# Reading a nanobody interface through its side chains

The starting design is a nanobody modelled against an anti-sigma factor antagonist from Nostocales, with all three CDR loops resting on a largely hydrophobic patch of helices and loops.

Target: MYSNVNTKIIQPSGFFDGKKGRQIHEEISKTITSDVTTILIDFQFVTFMDSSGFGTLLLTLKTVRQKKARLALCSINEQIKMILELSDTSKVFEVFPDQAAFMQTVTQY

Starting binder: QLQLVESGGGLVQAGGSMRLSCAASRNIIRFFVGWHRQAPGKQRELVAKIFDGFTKYADSVKGRFTISRDNTKNTVYLQMNSLKVEDTAVYYCAADDGYTGEEYWGQGTQVTVSS

Computed backbone of the complex, before any changes:
């Protein structure tokens, strides 16, 4: 069963460091319920990510999977793409060009 | 504007070691910095790259080469051990600005591995 109401969209902005990433991780952990089973992080307003920020993203993926939910990313810039390549995690994360592309995967019946 | 100057190249016997240095004209913390090489008649290839706490190596050099950096000296190093004749190339330092996406290159340093 697919539903838009089961998806929470989070749009961080600016510098994605360890502090911001921990705040987002805590928000996501509290948001996942039986009714919210998919988290989309939209990076369109993120300008830069450091290694501490990326570490919290990996922790977030672990937490989301442990809660049997889905984590997707969208709108990552070239700098974030380079981090994924450098860390060999390009295939670990589900990545979409934008929110619209992601929404096509959750609105199908 | 970022200037990169490579040093440490030269002639070395197969099985030997050599360390390349890439001195940057300013702070490189936000930069992805790497070493590329180009042998005669071949395409330029990535050898190693470093950003913050992450490193990556070409399969052909894993276990033999180590990339590192010293942020207090704005310098990136490539330690090359167990050198092979096929490692002969011009080695270039390159940096990608994580904020702007701009790419900067050094002039290159020749490494020649003799049998």
């Amino acid at each position: 069963m697919y539903s838009n109401v089961n998806t929470k969209i989070i749009q961080p902005s600016g510098f994605f460091d360890g502090k911001k990433g921990r705040q987002i991780h805590e928000e996501i952990s509290k948001t996942i319920t039986s009714d919210v089973t998919t988290i989309l992080i939209d990076f369109q307003f993120v300008t830069f990510m450091d290694s501490s920020g990326f570490g919290t993203l990996l922790l977030t993926l672990k937490t989301v999977r442990q809660k049997k939910a889905r984590l997707a990313l969208c709108s990552i810039n070239e700098q974030i793409k380079m981090i994924l390549e450098l860390s060999d995690t390009s295939k670990v994360f589900e990545v979409f060009p934008d929110q619209a592309a992601f929404m096509q995967t959750v609105t199908q019946y | 504007q970022l200037q990169l100057v490579e040093s440490g190249g030269g002639l070395v016997q197969a099985g030997g070691s050599m360390r390349l240095s890439c001195a940057a004209s300013r702070n490189i913390i936000r930069f992805f910095v790497g070493w590329h090489r180009q042998a005669p008649g071949k395409q330029r290839e990535l050898v190693a790259k470093i950003f913050d706490g992450f490193t990556k190596y070409a399969d052909s050099v894993k276990g033999r080469f180590t990339i590192s950096r010293d942020n207090t000296k704005n310098t990136v190093y490539l330690q090359m051990n167990s050198l092979k004749v096929e490692d002969t190339a011009v080695y270039y330092c390159a940096a990608d600005d994580g904020y702007t996406g701009e790419e900067y290159w050094g002039q290159g340093t020749q490494v020649t591995v003799s049998s």

All structures and outcomes here come from computation, not laboratory measurement. Numbering runs sequentially along each chain, without an antibody scheme.

The binder's Phe32, Phe51 and Phe54 gather around target Ile83, while its Arg30 and Tyr99 lie against target Phe48. Binder Asp52 hydrogen-bonds to target Ser51, and binder Lys56 forms a salt bridge with target Asp88. Every swap below is in the binder.

## Phenylalanine 54 to leucine

Problem: What happens when this CDR2 ring becomes a smaller, branched hydrocarbon?

Solution: The swap is predicted to stabilize the complex greatly, and the mutant becomes the current lead. The ring touches target Ser51, Phe54, Ile83, Leu86 and Ser87; leucine keeps Ser51, Phe54 and Leu86. Since contacts shrink, the benefit may come from an easier fit.

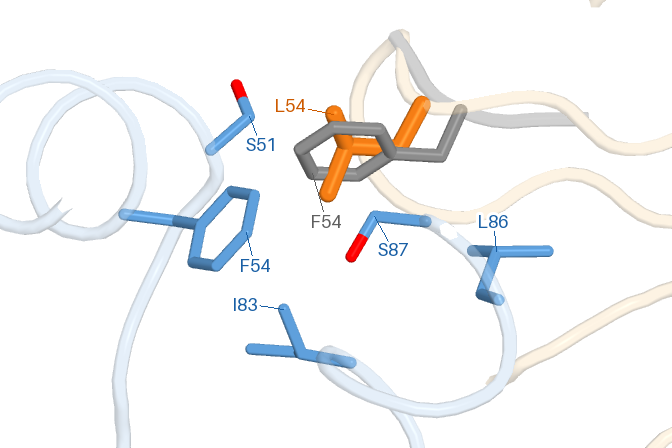
Phenylalanine 54 to leucine, old side chain gray and new orange, with target Ser51, Phe54, Ile83, Leu86 and Ser87 in blue. Only one of the repeated predictions is pictured each time, with dashes for its possible hydrogen bonds; some don't hold up in repeat predictions, and the text doesn't count them.

## Phenylalanine 51 to histidine

Problem: How does a polar ring fare at this CDR2 position?

Solution: It brings a large predicted loss. Phenylalanine lies against target Phe48 and Ile83, whereas the mutant cannot be placed reliably. Histidine is probably a poor partner for those greasy side chains.

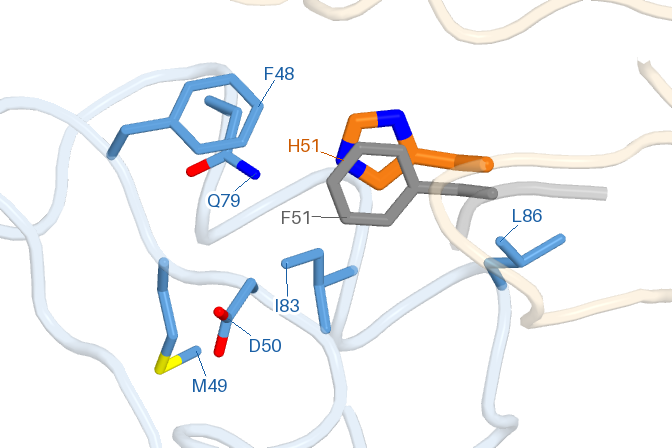
Phenylalanine 51 to histidine, with target Phe48, Asp50 and Ile83.

## Glycine 98 to phenylalanine

Problem: What follows from adding a ring to CDR3?

Solution: This is predicted to destabilize the complex severely. Glycine only grazes target Gln79 and Met82, and the mutant has no dependable binding geometry. The ring may lack room, or the loop may need glycine's flexibility.

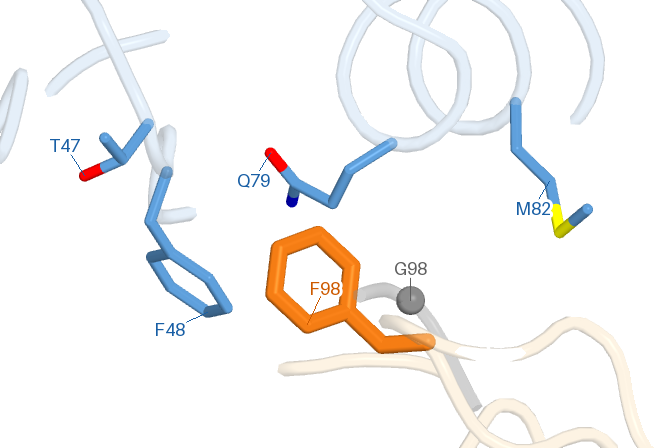
Glycine 98 to phenylalanine, with target Thr47, Phe48, Gln79 and Met82.

## Arginine 30 to tyrosine

Problem: Suppose CDR1 trades a positive charge for an aromatic ring. What changes?

Solution: A predicted gain makes this the current lead. Arginine touches target Phe48; tyrosine reaches Phe15 too, although binder Leu54 loses contact with target Phe54. Either aromatic packing or removal of the long, positive side chain could account for it.

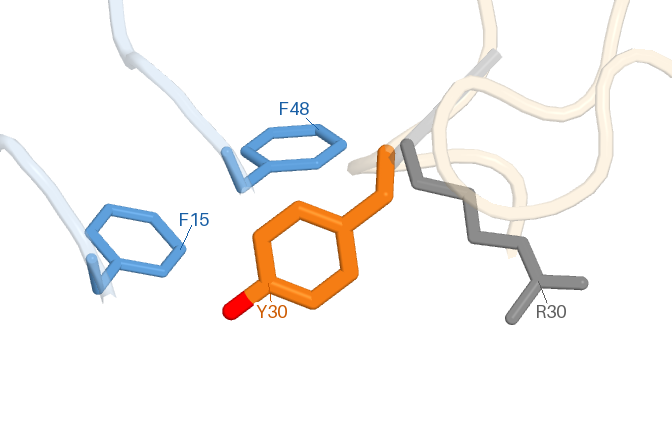
Arginine 30 to tyrosine, with target Phe15 and Phe48.

## Phenylalanine 51 to aspartate

Problem: What does a small acid do here?

Solution: The predicted loss is large. In the current lead, the ring meets target Phe48, Asp50 and Ile83; with aspartate, the binder's placement becomes uncertain. A carboxylate would plausibly sacrifice hydrophobic packing and repel target Asp50.

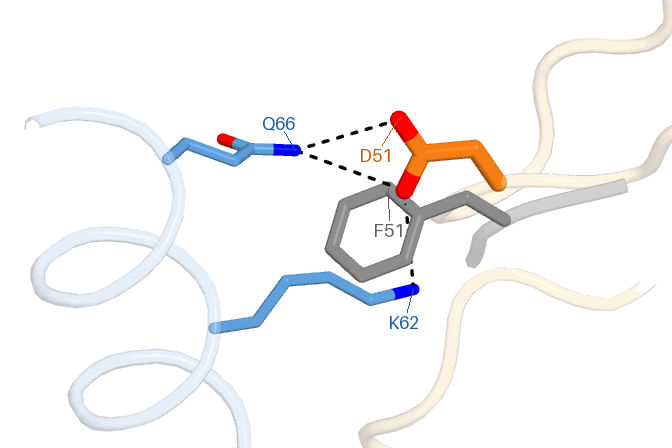
Phenylalanine 51 to aspartate, with the lead overlaid on the mutant's pose and target Lys62 and Gln66 drawn.

## Aspartate 52 to proline

Problem: How does CDR2 respond to a more rigid residue?

Solution: Proline is predicted to destabilize the complex sharply. Although near the like charge of target Asp50, aspartate hydrogen-bonds to the backbone and side chain of target Ser51. The mutant yields no trustworthy arrangement, perhaps because proline's side chain cannot make those bonds and its ring constrains the loop.

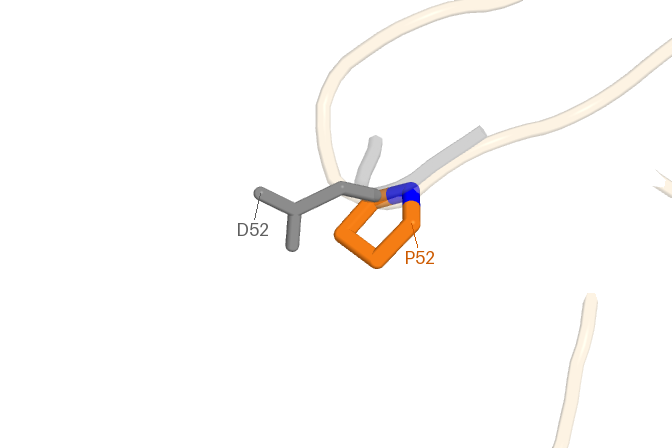
Aspartate 52 to proline, with the lead overlaid on the mutant's pose.

## Tyrosine 99 to serine

Problem: What if this CDR3 residue keeps a hydroxyl but has no ring?

Solution: The result is a predicted loss. Tyrosine rests against target Phe48, while serine makes no lasting contact, suggesting that the ring supplies useful reach and surface.

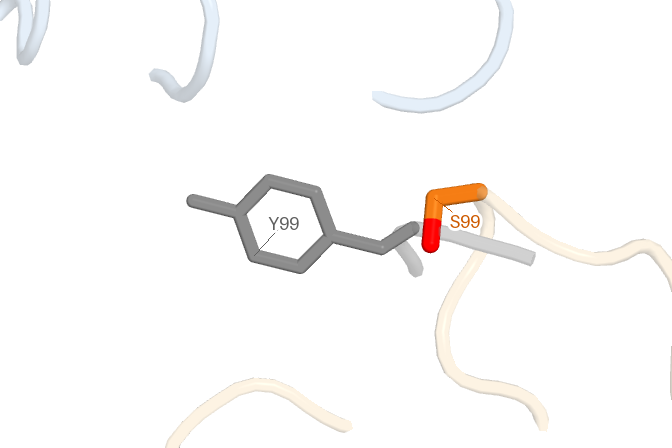
Tyrosine 99 to serine, with the lead overlaid on the mutant's pose.

## Tyrosine 30 to phenylalanine and leucine 54 to glycine

Problem: What comes of trimming both side chains?

Solution: Together they give a large predicted loss. Tyr30 contacts target Phe15 and Phe48, and Leu54 contacts target Ser51 and Leu86; the mutant's position is unresolved. Removing leucine's side chain is the more drastic chemistry, but neither swap is tested alone.

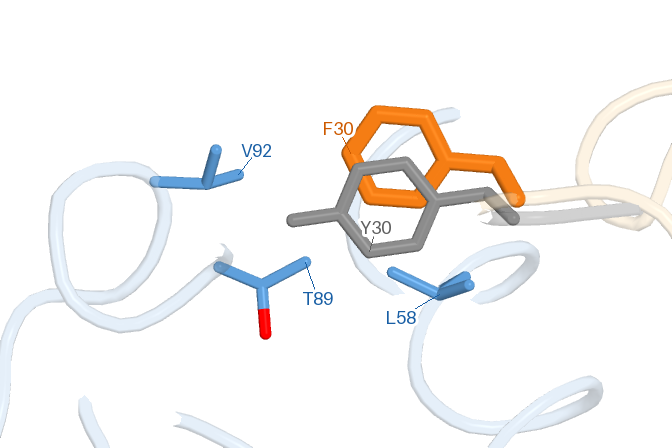
Tyrosine 30 to phenylalanine, with the lead overlaid on the mutant's pose and target Leu58, Thr89 and Val92 drawn.

## Lysine 49 to valine and phenylalanine 51 to arginine

Problem: What happens when a positive charge moves along CDR2?

Solution: The pair is predicted to destabilize the complex greatly. Lys49 leans on target Leu86 and Phe51 on target Phe48, Asp50 and Ile83, but the mutant has no reliable placement. Losing the ring may be enough, judging from the earlier single swaps; valine's effect remains unknown.

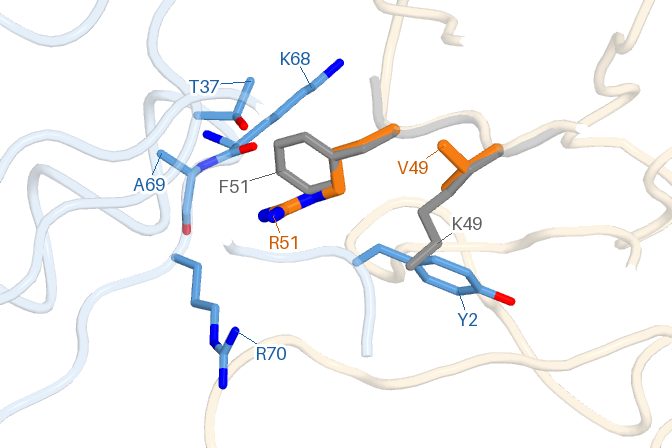
Lysine 49 to valine and phenylalanine 51 to arginine, with the lead overlaid on the mutant's pose and target Tyr2, Lys68 and Arg70 drawn.

## Tyrosine 30 to aspartate and aspartate 96 to isoleucine

Problem: How does an acid in CDR1 combine with a hydrocarbon in CDR3?

Solution: The combination is predicted to stabilize the complex and becomes the current lead. Asp30 keeps target Phe48 but gives up Phe15, Ile96 touches target Met82 as aspartate does, and binder Leu54 regains target Phe54. Isoleucine plausibly suits methionine better than a charge does, though the gain belongs to the pair.

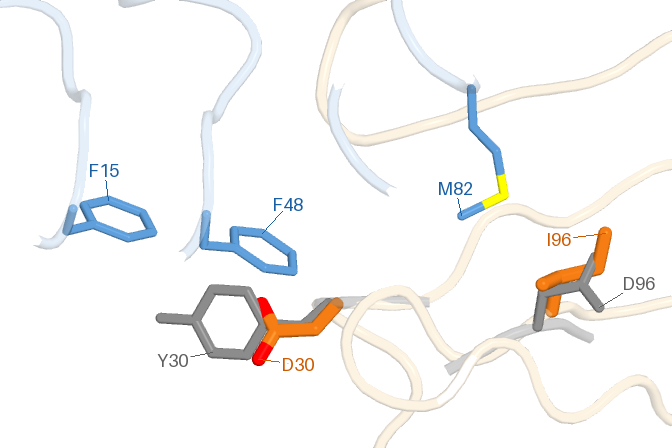
Tyrosine 30 to aspartate and aspartate 96 to isoleucine, with target Phe15, Phe48 and Met82.

## Glycine 53 to threonine

Problem: What does a small polar side chain do at this point in CDR2?

Solution: The prediction is essentially unchanged, so glycine stays. Its backbone hydrogen-bonds to target Ser51, and threonine bonds to the same residue, apparently an even exchange.

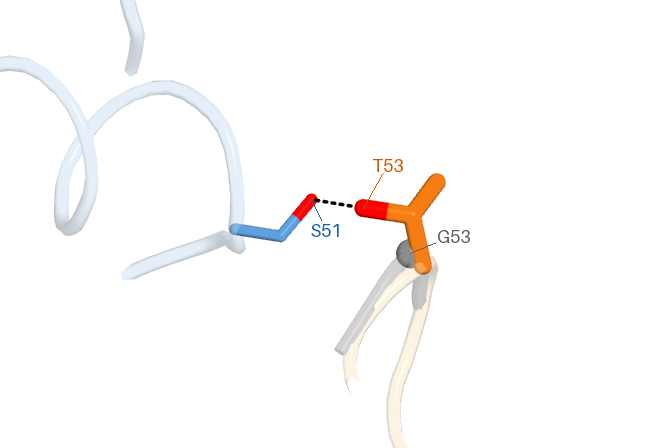
Glycine 53 to threonine, with target Ser51.

## Aspartate 30 to tyrosine and phenylalanine 31 to tyrosine

Problem: How do adjacent tyrosines in CDR1 fare?

Solution: Predicted stability is about level, and the current lead stands. Tyr30 adds target Phe15 to its Phe48 contact, while neither residue at binder position 31 steadily touches the target. This hints that Phe15 adds little and that Ile96 drives the earlier gain, although the second swap clouds the comparison.

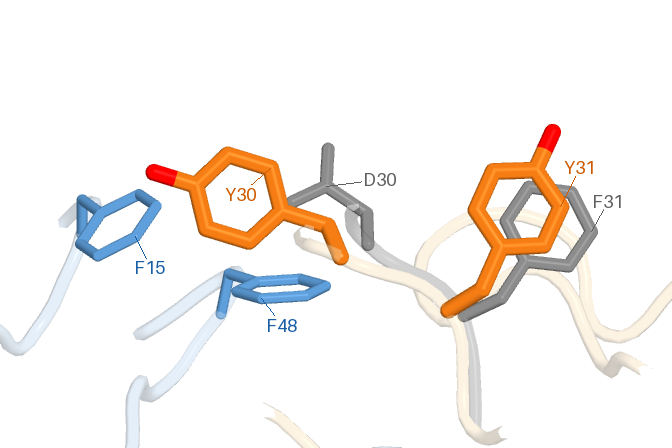
Aspartate 30 to tyrosine and phenylalanine 31 to tyrosine, with target Phe15 and Phe48.

## Tyrosine 99 to serine, alongside Asp30 and Ile96

Problem: What does this swap do in its new surroundings?

Solution: It is again a predicted loss. Serine merely brushes target Phe48, where tyrosine sits against it. Agreement across both backgrounds strengthens the case for the ring.

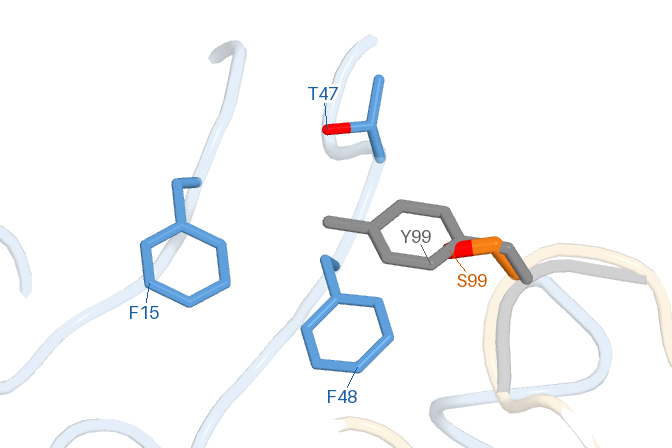
Tyrosine 99 to serine, with target Phe15, Thr47 and Phe48.

## Phenylalanine 32 to tyrosine

Problem: What is the effect of adding a hydroxyl to this CDR1 ring?

Solution: A large predicted loss follows. Phenylalanine nestles against target Gln79, Met82, Ile83 and Leu86. Tyrosine keeps most of that packing and hydrogen-bonds to Gln79 and to the backbones of Gln79 and Ile83.

Its neighbours adjust: binder Phe51 trades target Asp50 for Leu86, binder Leu54 trades target Phe54 for Ile83, and binder Asp52 adds a backbone hydrogen bond to target Ser51. These contacts do not explain the loss; burying a hydroxyl may cost more than its bonds repay.

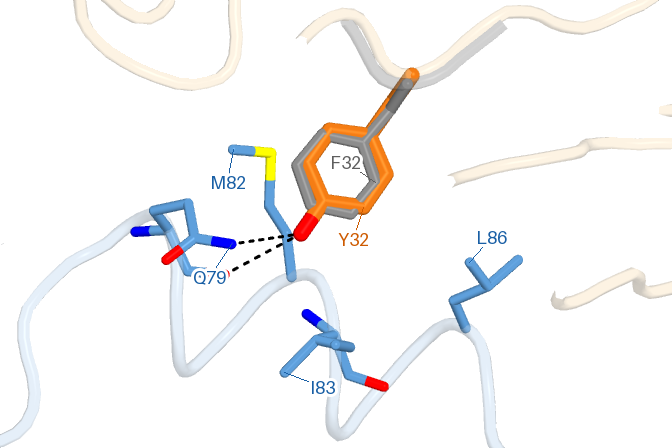
Phenylalanine 32 to tyrosine, with target Gln79, Met82, Ile83 and Leu86.

## Phenylalanine 32 to isoleucine and phenylalanine 51 to tryptophan

Problem: What if one hydrophobic side chain shrinks while another grows?

Solution: This mutant is predicted to destabilize the complex heavily. Both phenylalanines touch target Ile83, and their replacements leave the binding geometry uncertain. Shape seems to matter beyond hydrophobicity, though either swap could be responsible.

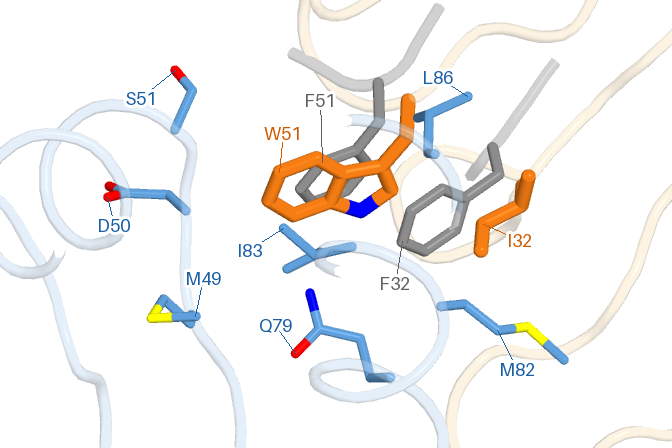
Phenylalanine 32 to isoleucine and phenylalanine 51 to tryptophan, with target Asp50, Met82, Ile83 and Leu86.

## Phenylalanine 51 to leucine

Problem: How does a nonpolar side chain without a ring behave here?

Solution: Leucine brings a large predicted loss. Phenylalanine spans target Phe48, Asp50 and Ile83, and without it no convincing placement emerges. Taken with histidine and aspartate, this suggests a site that needs a broad, flat, nonpolar face.

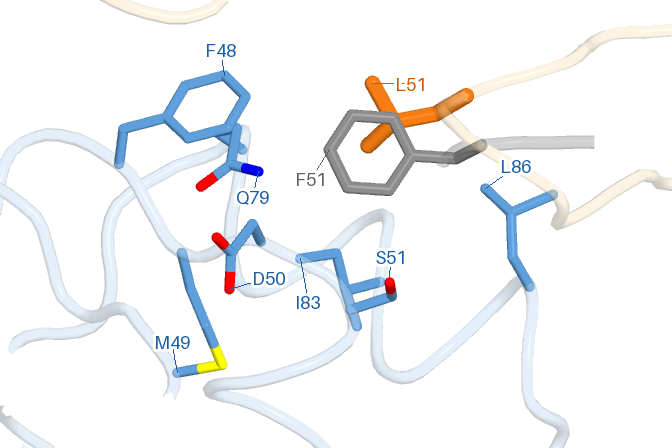
Phenylalanine 51 to leucine, with target Phe48, Asp50 and Ile83.

## What the target wants from a binder

The best design carries phenylalanine 54 to leucine, arginine 30 to aspartate and aspartate 96 to isoleucine. It shows a large predicted gain over the start, with a confidently modelled interface.

Final binder: QLQLVESGGGLVQAGGSMRLSCAASRNIIDFFVGWHRQAPGKQRELVAKIFDGLTKYADSVKGRFTISRDNTKNTVYLQMNSLKVEDTAVYYCAAIDGYTGEEYWGQGTQVTVSS

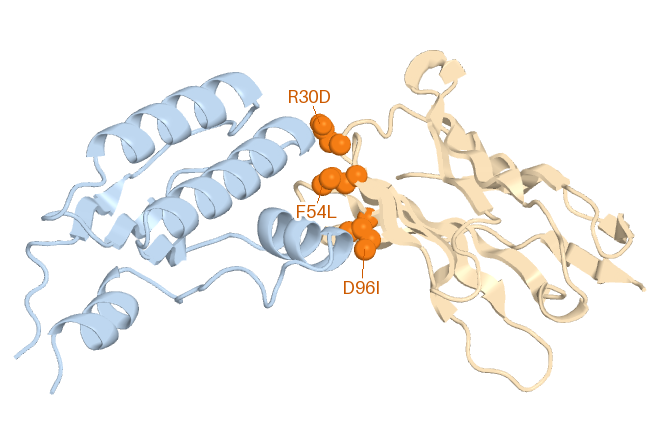
The whole final complex, target pale blue and binder pale orange, with side chains that differ from the start as orange spheres.

The predictions favor phenylalanines at binder positions 32 and 51, together covering target Phe48, Met82, Ile83 and Leu86. Around them, they favor leucine over phenylalanine at binder position 54, Tyr99 against target Phe48, and probably a hydrophobic residue at 96 against target Met82. Binder Asp52 is worth keeping for its hydrogen bonds to target Ser51. Binder Lys56 retains its salt bridge to target Asp88, though its contribution is untested.

There is latitude at binder position 30, which accepts tyrosine or aspartate, and at 53, which accepts glycine or threonine. The predictions argue against replacing binder Phe51, adding a hydroxyl at 32, placing proline at 52, putting a bulky ring at 98 or shortening 99 to serine.